The target was the S1 motif domain of RRP5, an rRNA biogenesis protein from Arabidopsis thaliana. The site comprised a face of β-strands and the neighbouring loops, and the binder was a nanobody.

Target sequence: GDIFDEAKVVRIDKSGLLLELPSKPTPTPAYVSTYDAAGDEVTKLEKKFKEGNHIRVRVLGLKQMEGLAVGTLK

Starting nanobody: EVQLVESGGGLVQPGGSLTLSCAASGFTFSTALMAWYRQAPGKKRELVAGVPGGGLAMYMDSVKGRFTISRDNAKNSVYLQMNSLRAEDTAVYYCAAIDVRNPDLGYWGQGTLVTVSS

Structure prediction before any mutation:
Amino acid sequence: GDIFDEAKVVRIDKSGLLLELPSKPTPTPAYVSTYDAAGDEVTKLEKKFKEGNHIRVRVLGLKQMEGLAVGTLK
Amino acid sequence: EVQLVESGGGLVQPGGSLTLSCAASGFTFSTALMAWYRQAPGKKRELVAGVPGGGLAMYMDSVKGRFTISRDNAKNSVYLQMNSLRAEDTAVYYCAAIDVRNPDLGYWGQGTLVTVSS
């Protein structure tokens, strides 16, 4: 499906979030830009998200480059 | 037309280092998600590392701590610094670009061969 309810926040910086999607047999990395995470490009993401937390993410597009996803938090 | 041209591959001894480069043209580089993949003989192509336009690099576990991906948006280039190379790193390495606004659109370079052998 396009939605993962339990994606793990792995890293946070000013440009976006790096997540792990709970796929098998190994987790899939996913990138979410600051705009897709917060609705703007200036929000300090470390004030809204913490490494290790699990969040809901929607994967964009119908086809991913092998093993690497792009997502949005709505 | 989109072009991704890899260079820097070669023969290296285990424990050695090599830097791969990828020159990009024909698309908006600064917003693309850039990645390196590799394909060893008889194996599926696999992700090695990725870096979006904002620079938040990501790495597969097999290369963490040994490889560093970077990009230079002024030169439309992405790089892979490979250190502490092992025989299992032998592969054709491919530069890839993903359009984050239309992720069904992706582009591949033709690859550069890295051989790690004593």

All structures and binding changes described here were predicted by computation, and none was observed experimentally. Numbering runs sequentially along each chain, without an antibody scheme, and residues belong to the binder unless marked as the target's.

In the starting design, CDR2 lay across target strand residues Arg11, Asp13, Leu18 and Tyr31. CDR1, CDR3 and the framework met the target stretch from Leu60 to Leu68, with Tyr37, Ala96, Ile98 and Trp108 gathered around target Met65. Each variant was built on and compared with the baseline, the best design up to that point.

## Variant 1

Gly54→Thr in CDR2, with Asp104→Gly and Tyr107→Ile in CDR3, was predicted to weaken binding greatly. Gly54 had made a backbone hydrogen bond to target Ser15, Asp104 had bonded to the backbone of target Lys63, and Tyr107 had grazed target Met65. The variant could not be placed reliably, so any cost of removing the aspartate or restricting the CDR2 backbone remained an inference.

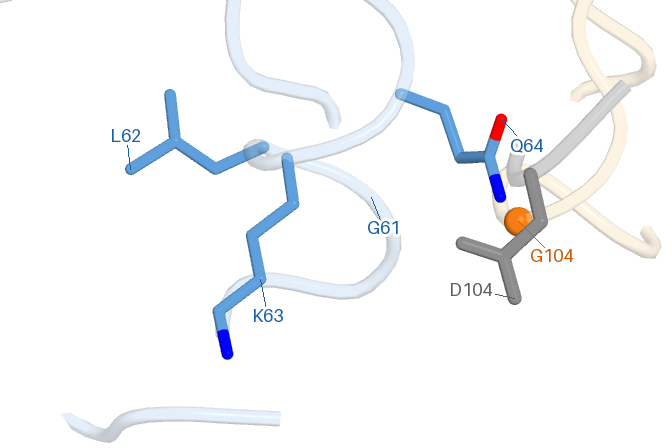
Asp104→Gly near target Leu62, Lys63 and Gln64, with the old side chain in gray, the new residue in orange and the target in blue. Only one of the repeated predictions is pictured each time, with dashes for its possible hydrogen bonds; the text goes by what most predictions agree on, which may be fewer bonds.

## Variant 2

Computed binding went down sharply with Pro52→Trp and Leu56→Arg in CDR2 and Val100→Leu in CDR3. Pro52 had rested on target Tyr31 and Leu56 on target Arg11, Asp13 and Leu18, while Val100 had been peripheral. No dependable complex emerged. An arginine beside target Arg11 may have brought like charges too close.

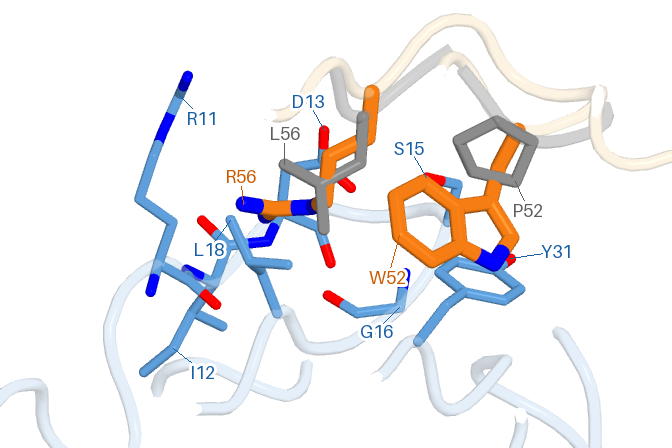
Leu56→Arg and Pro52→Trp, overlaid on the baseline pose, near target Arg11, Asp13, Leu18 and Tyr31.

## Variant 3

Leu56→Ala in CDR2 and Pro103→Gln in CDR3 were expected to reduce affinity. Alanine shortened a side chain that had reached target Leu18, and glutamine put a polar group where proline had met target Leu60 and Gly61. Either could have cost nonpolar contact, although the new binding geometry was uncertain.

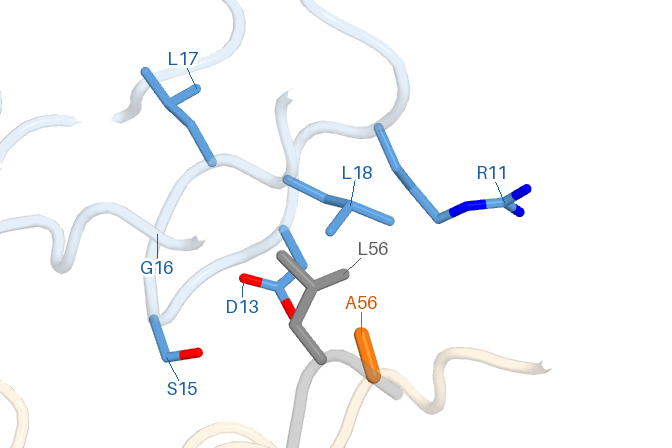
Leu56→Ala beside target Arg11, Asp13 and Leu18.

## Variant 4

With Pro52→Ser and Met58→Tyr, both in CDR2, computed binding went up. Serine kept proline's contact with target Tyr31. Met58 had touched target Leu18 and Leu68, whereas tyrosine lay against target Leu18 and Pro29 and hydrogen-bonded to target Glu20. Elsewhere, Leu47 reached target Pro29 and Arg101 formed a salt bridge with target Glu41.

A ring with a polar tip plausibly suited this nonpolar patch with an acidic edge, but neither edit was tested alone. Both entered the baseline.

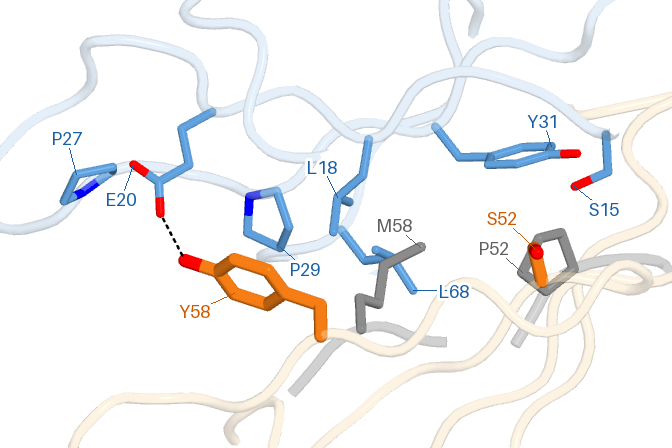
Met58→Tyr and Pro52→Ser with target Leu18, Glu20, Pro29 and Tyr31.

## Variant 5

Ser52→Leu and Ala57→Ser in CDR2, together with Ala97→Val in CDR3, were predicted to weaken binding substantially. Ser52 had sat against target Tyr31, while both alanines had made only glancing contact. Leucine may have fitted poorly beside that ring, but without a trustworthy arrangement of the chains the cause stayed open.

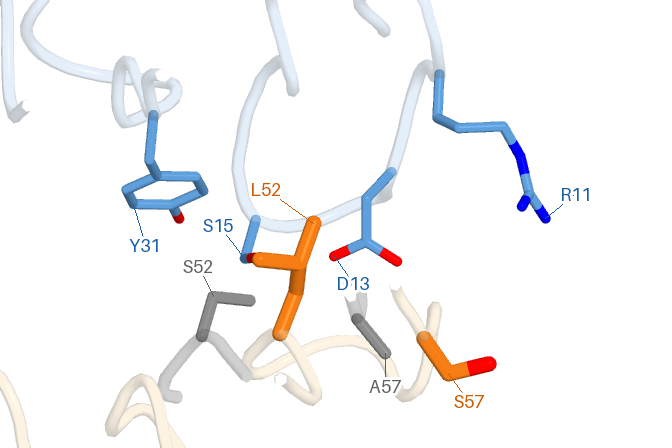
Ser52→Leu and Ala57→Ser near target Arg11, Asp13, Ser15 and Tyr31.

## Variant 6

The CDR2 pair Gly54→Asp and Ala57→Ile was expected to reduce affinity. Aspartate settled against target Ser15, which glycine had only brushed in this baseline, and isoleucine remained as marginal as alanine near target Arg11 and Leu18. Gly106 gained a backbone hydrogen bond to target Gln64, but Tyr37 lost its bond to the backbone of target Met65. That distant loss may have outweighed the gains.

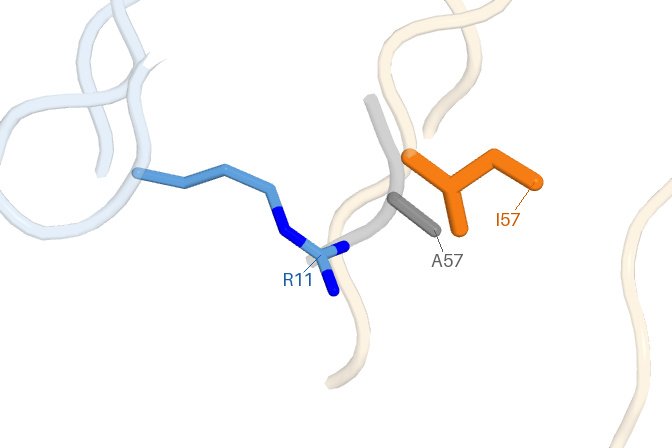
Ala57→Ile beside target Arg11.

## Variant 7

Computed binding went down after Ser52→Trp in CDR2 and Ala97→Tyr in CDR3. Tryptophan kept the contact with target Tyr31 and extended to target Leu18 and Leu68, while position 97 still only skimmed target Met65. However, Leu56 left target Leu17, Ile98 left target Leu68, and the Arg101 salt bridge disappeared. The large ring seemed to win contacts at the expense of other residues.

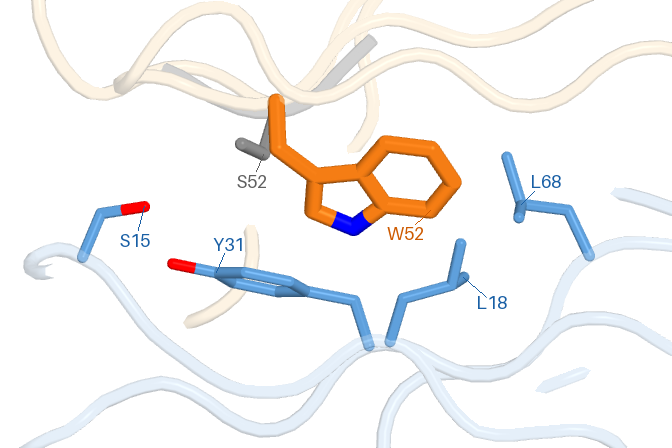
Ser52→Trp among target Ser15, Leu18, Tyr31 and Leu68.

## Variant 8

Ile98→Leu and Gly106→Ile, both in CDR3, were predicted to weaken binding. Ile98 had nestled against target Leu62, Met65 and Leu68, but leucine merely grazed target Val70. Position 106 gave up its faint contact with target Met65. Tyr37 also lost hold of that methionine, and Leu47 left target Pro29. Both new side chains were hydrophobic, suggesting a problem of shape.

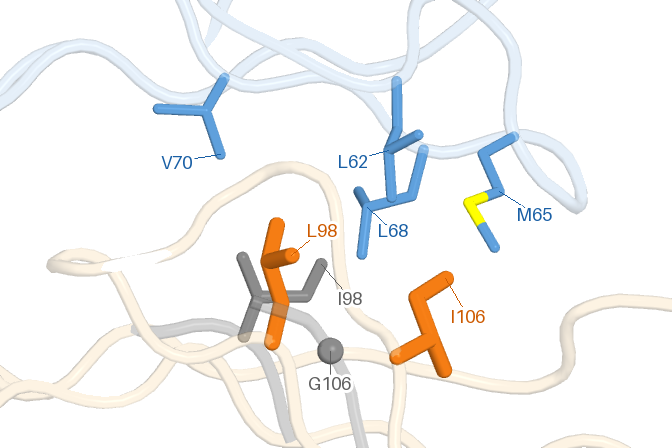
Ile98→Leu and Gly106→Ile with target Leu62, Met65, Leu68 and Val70.

## Variant 9

Tyr58→Met in CDR2 and Ile98→Ala in CDR3 were expected to enhance affinity. The restored methionine gave up the hydrogen bond to target Glu20 and lay on target Leu18, Pro29 and Tyr31. Alanine only brushed target Leu62 and Met65, where isoleucine had packed. Target Tyr31 lost Val100 but gained contact with Leu33 and hydrogen bonds with the backbones of Gly50 and Leu56.

A smaller residue at 98 may have let the binder settle differently around that tyrosine, though the edits were not separated. Both were carried forward.

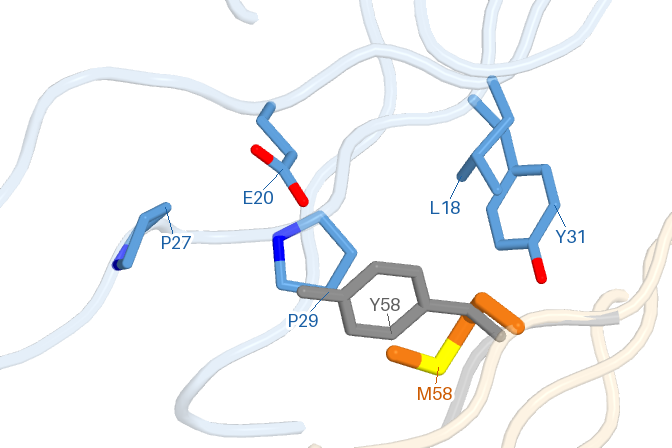
Tyr58→Met near target Leu18, Glu20, Pro29 and Tyr31.

## Variant 10

With Leu33→Asn in CDR1 and Leu56→Tyr in CDR2, computed binding went down steeply. Both leucines had touched target Tyr31, with Leu33 also on target Leu68 and Leu56 on target Arg11, Leu17 and Leu18. The variant had no convincing placement. Polarity at 33 or bulk at 56 could have disturbed this largely nonpolar cluster.

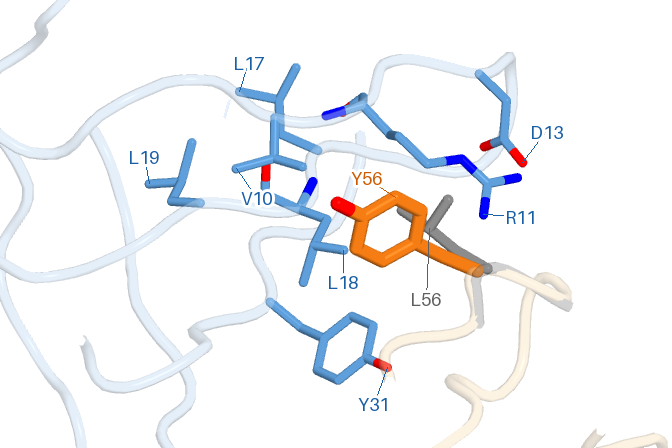
Leu56→Tyr, superimposed on the baseline pose, near target Arg11, Leu17, Leu18 and Tyr31.

## Variant 11

Leu33→Arg in CDR1 and Pro103→Tyr in CDR3 were expected to reduce affinity greatly. Arginine put a charge where leucine had met target Tyr31 and Leu68, and tyrosine put a broad ring where proline had met target Leu60, Gly61 and Leu62. Buried charge and crowding were both plausible costs, but the complex was too uncertain to tell.

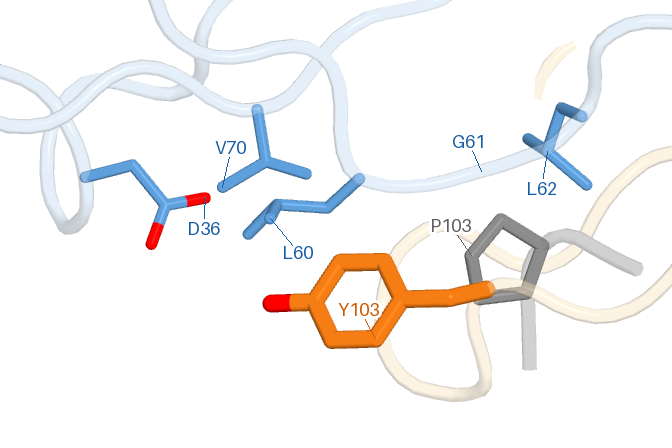
Pro103→Tyr beside target Leu60, Gly61, Leu62 and Val70.

## Variant 12

Val51→Ile and Leu56→Ala in CDR2, plus Asp104→Tyr in CDR3, were predicted to weaken binding severely. Position 51 lost its light touch on target Tyr31. Ala56 kept target Arg11 and Leu18 but left target Leu17 and Tyr31, its backbone bonding to target Asp13 instead. Tyr104 bonded to the backbone of target Leu60, whereas aspartate had skimmed target Lys63 and Gln64.

Ser52 and Gly54 gained hydrogen bonds, but Gly50 lost its bond to target Tyr31 and Ala57 its bond to target Arg11. The new bonds apparently could not make up for a looser grip on the target tyrosine.

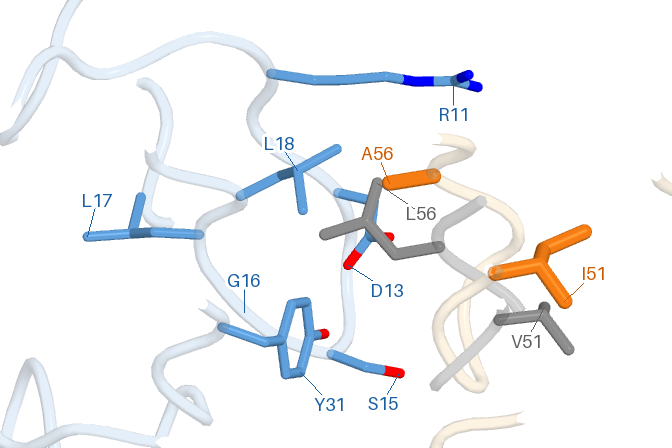
Leu56→Ala and Val51→Ile with target Arg11, Asp13, Leu18 and Tyr31.

## Variant 13

Computed binding went far down with Leu56→Asp in CDR2 and Pro103→Leu and Asp104→Tyr in CDR3. No reliable structure showed what replaced the old contacts. Although target Arg11 offered a possible partner for aspartate, a short, charged side chain was probably a poor substitute for leucine against target Leu17, Leu18 and Tyr31. The CDR3 edits could not be judged separately.

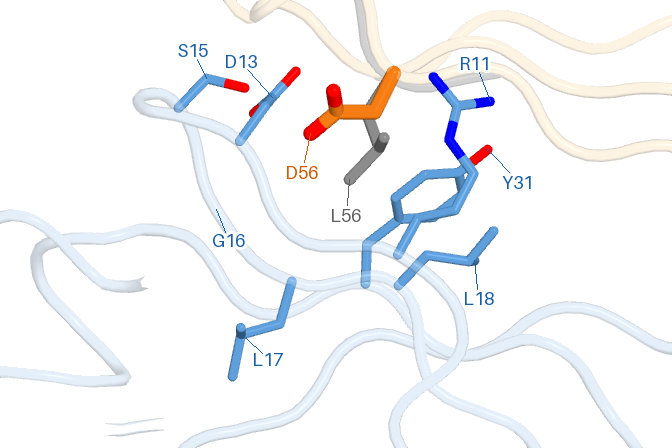
Leu56→Asp, laid over the baseline pose, near target Arg11, Asp13, Leu18 and Tyr31.

## Variant 14

Leu33→Ile in CDR1, with Pro103→Leu and Gly106→Ser in CDR3, was predicted to strengthen binding. Ile33 kept target Tyr31 but left target Leu68. Leu103 retained target Leu60 and Leu62 and exchanged target Gly61 for Val70. Where glycine had just reached target Gln64, serine hydrogen-bonded to it and leaned on target Met65.

Val51 gained a backbone bond to target Tyr31, Met60 met target Pro29 and Ala98 closed on target Leu62, although Ala57 and Trp108 lost hydrogen bonds. Fuller hydrophobic packing and the small hydroxyl may both have helped. All three edits joined the baseline.

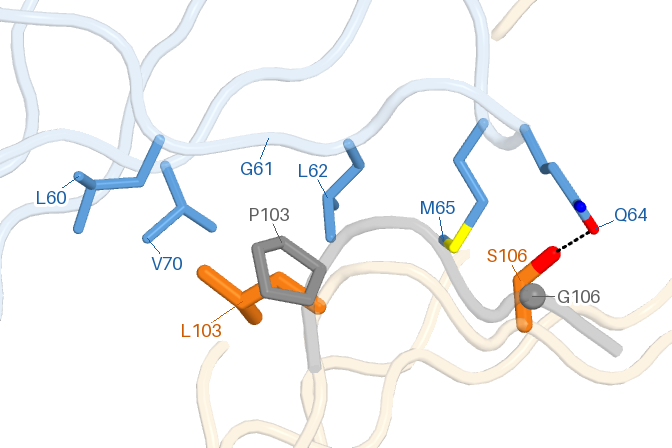
Pro103→Leu and Gly106→Ser with target Leu60, Leu62, Gln64, Met65 and Val70.

## Variant 15

The CDR3 edits Asp104→Leu and Ser106→Asp were expected to reduce affinity by a wide margin. Position 104 stayed peripheral, shifting toward target Gly61 and Leu62. Asp106 lost serine's contacts with target Gln64 and Met65 and only grazed target Leu62 and Lys63. Leu103 also left target Val70 and Met60 left target Pro29, suggesting that the disturbance spread beyond the edited positions.

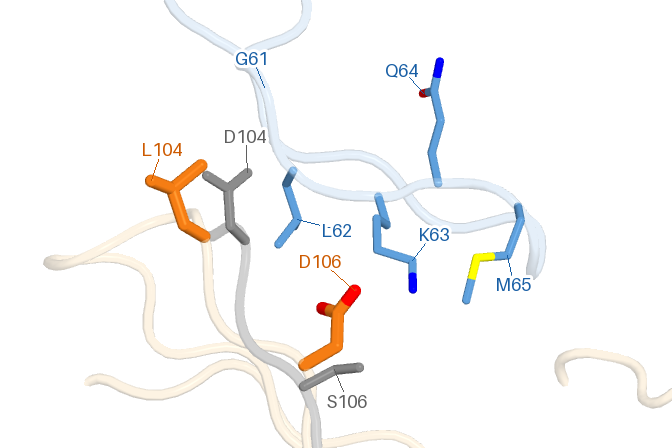
Ser106→Asp and Asp104→Leu along the target loop from Gly61 to Met65.

## Variant 16

After Ile33→Thr in CDR1 and Ala57→Val in CDR2, computed binding went down sharply. Ile33 had rested on target Tyr31, and Ala57 had lightly touched target Arg11, Leu18 and Tyr31. The new contacts could not be assigned with confidence. Threonine may have offered too little nonpolar surface, or valine may have crowded CDR2.

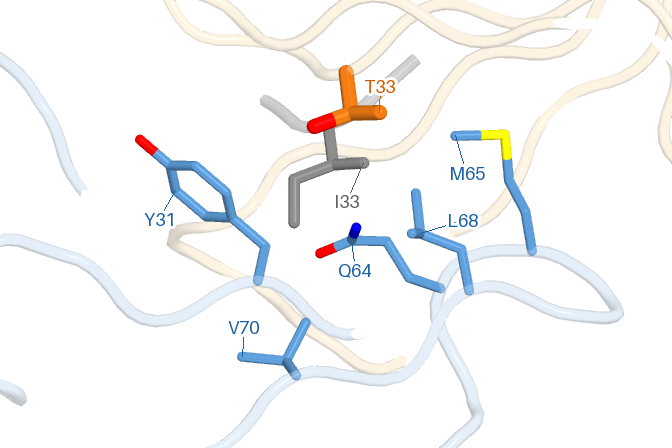
Ile33→Thr near target Tyr31, Met65 and Leu68.

## Variant 17

Leu56→His in CDR2, with Ala96→Val and Leu103→Tyr in CDR3, was predicted to weaken binding greatly. Leu56 had covered the target strands around Leu18 and Tyr31, Ala96 had touched target Met65, and Leu103 had met target Leu60, Leu62 and Val70. Rigid, more polar rings may have matched these surfaces less well than leucine, but no firm binding geometry was available to check this.

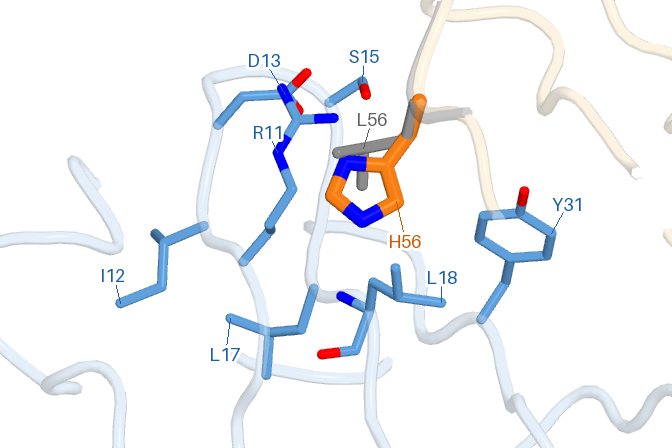
Leu56→His, overlaid on the baseline pose, near target Arg11, Asp13, Leu18 and Tyr31.

## Variant 18

Met58→Trp in CDR2 and Ser106→Asn in CDR3 were expected to reduce affinity substantially. Methionine had fitted among target Leu18, Pro29 and Tyr31, and serine against target Gln64 and Met65. Both replacements were larger and may have outgrown the available room, though the variant's placement remained unresolved.

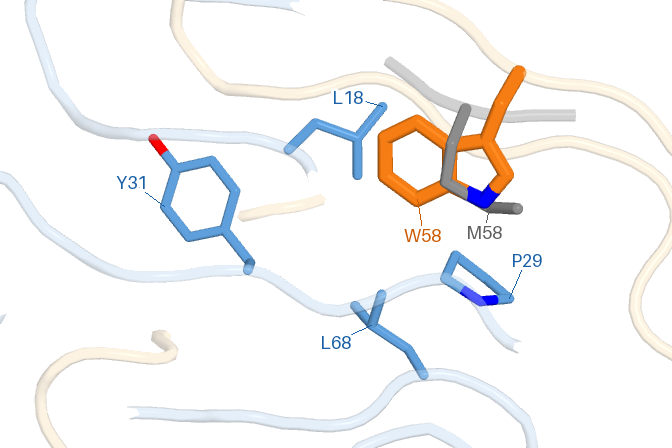
Met58→Trp among target Leu18, Pro29, Tyr31 and Leu68.

## The final design

Variant 14 was the best overall, with computed binding far above that of the start. It carried Leu33→Ile, Pro52→Ser, Ile98→Ala, Pro103→Leu and Gly106→Ser, while position 58 had returned to methionine.

Final nanobody: EVQLVESGGGLVQPGGSLTLSCAASGFTFSTAIMAWYRQAPGKKRELVAGVSGGGLAMYMDSVKGRFTISRDNAKNSVYLQMNSLRAEDTAVYYCAAADVRNLDLSYWGQGTLVTVSS

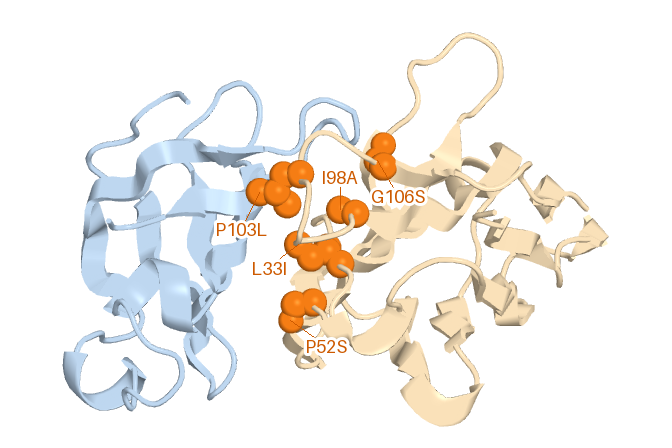
The whole final complex, with the target in pale blue, the binder in pale orange and side chains that differ from the start as orange spheres.

## What the predictions favored

Because edits always came in groups, the preferences at single positions were inferences. On the strand face, the predictions favored surrounding target Tyr31 with an aliphatic residue at 33, a small one at 52, leucine at 56 and flexible methionine at 58, supported by backbone hydrogen bonds from Gly50, Val51 and Leu56. Tyrosine was also accommodated at 58.

Along the target loop, they favored Tyr37, Ala96, a small Ala98 and Trp108 around target Met65. Leucine at 103 suited the hydrophobic patch of target Leu60, Leu62 and Val70, and serine at 106 supplied a compact hydrogen-bonding partner for target Gln64.

Computed binding went down in every variant that replaced Leu56, Gly54, Ala57 or Asp104. The predictions also argued against polar or charged residues at 33, bulky ones at 52, tryptophan at 58, glutamine or tyrosine at 103, and the larger replacements tried at 106. Overall, they favored modestly sized side chains that fitted their own patch while preserving the contacts around target Tyr31 and Met65.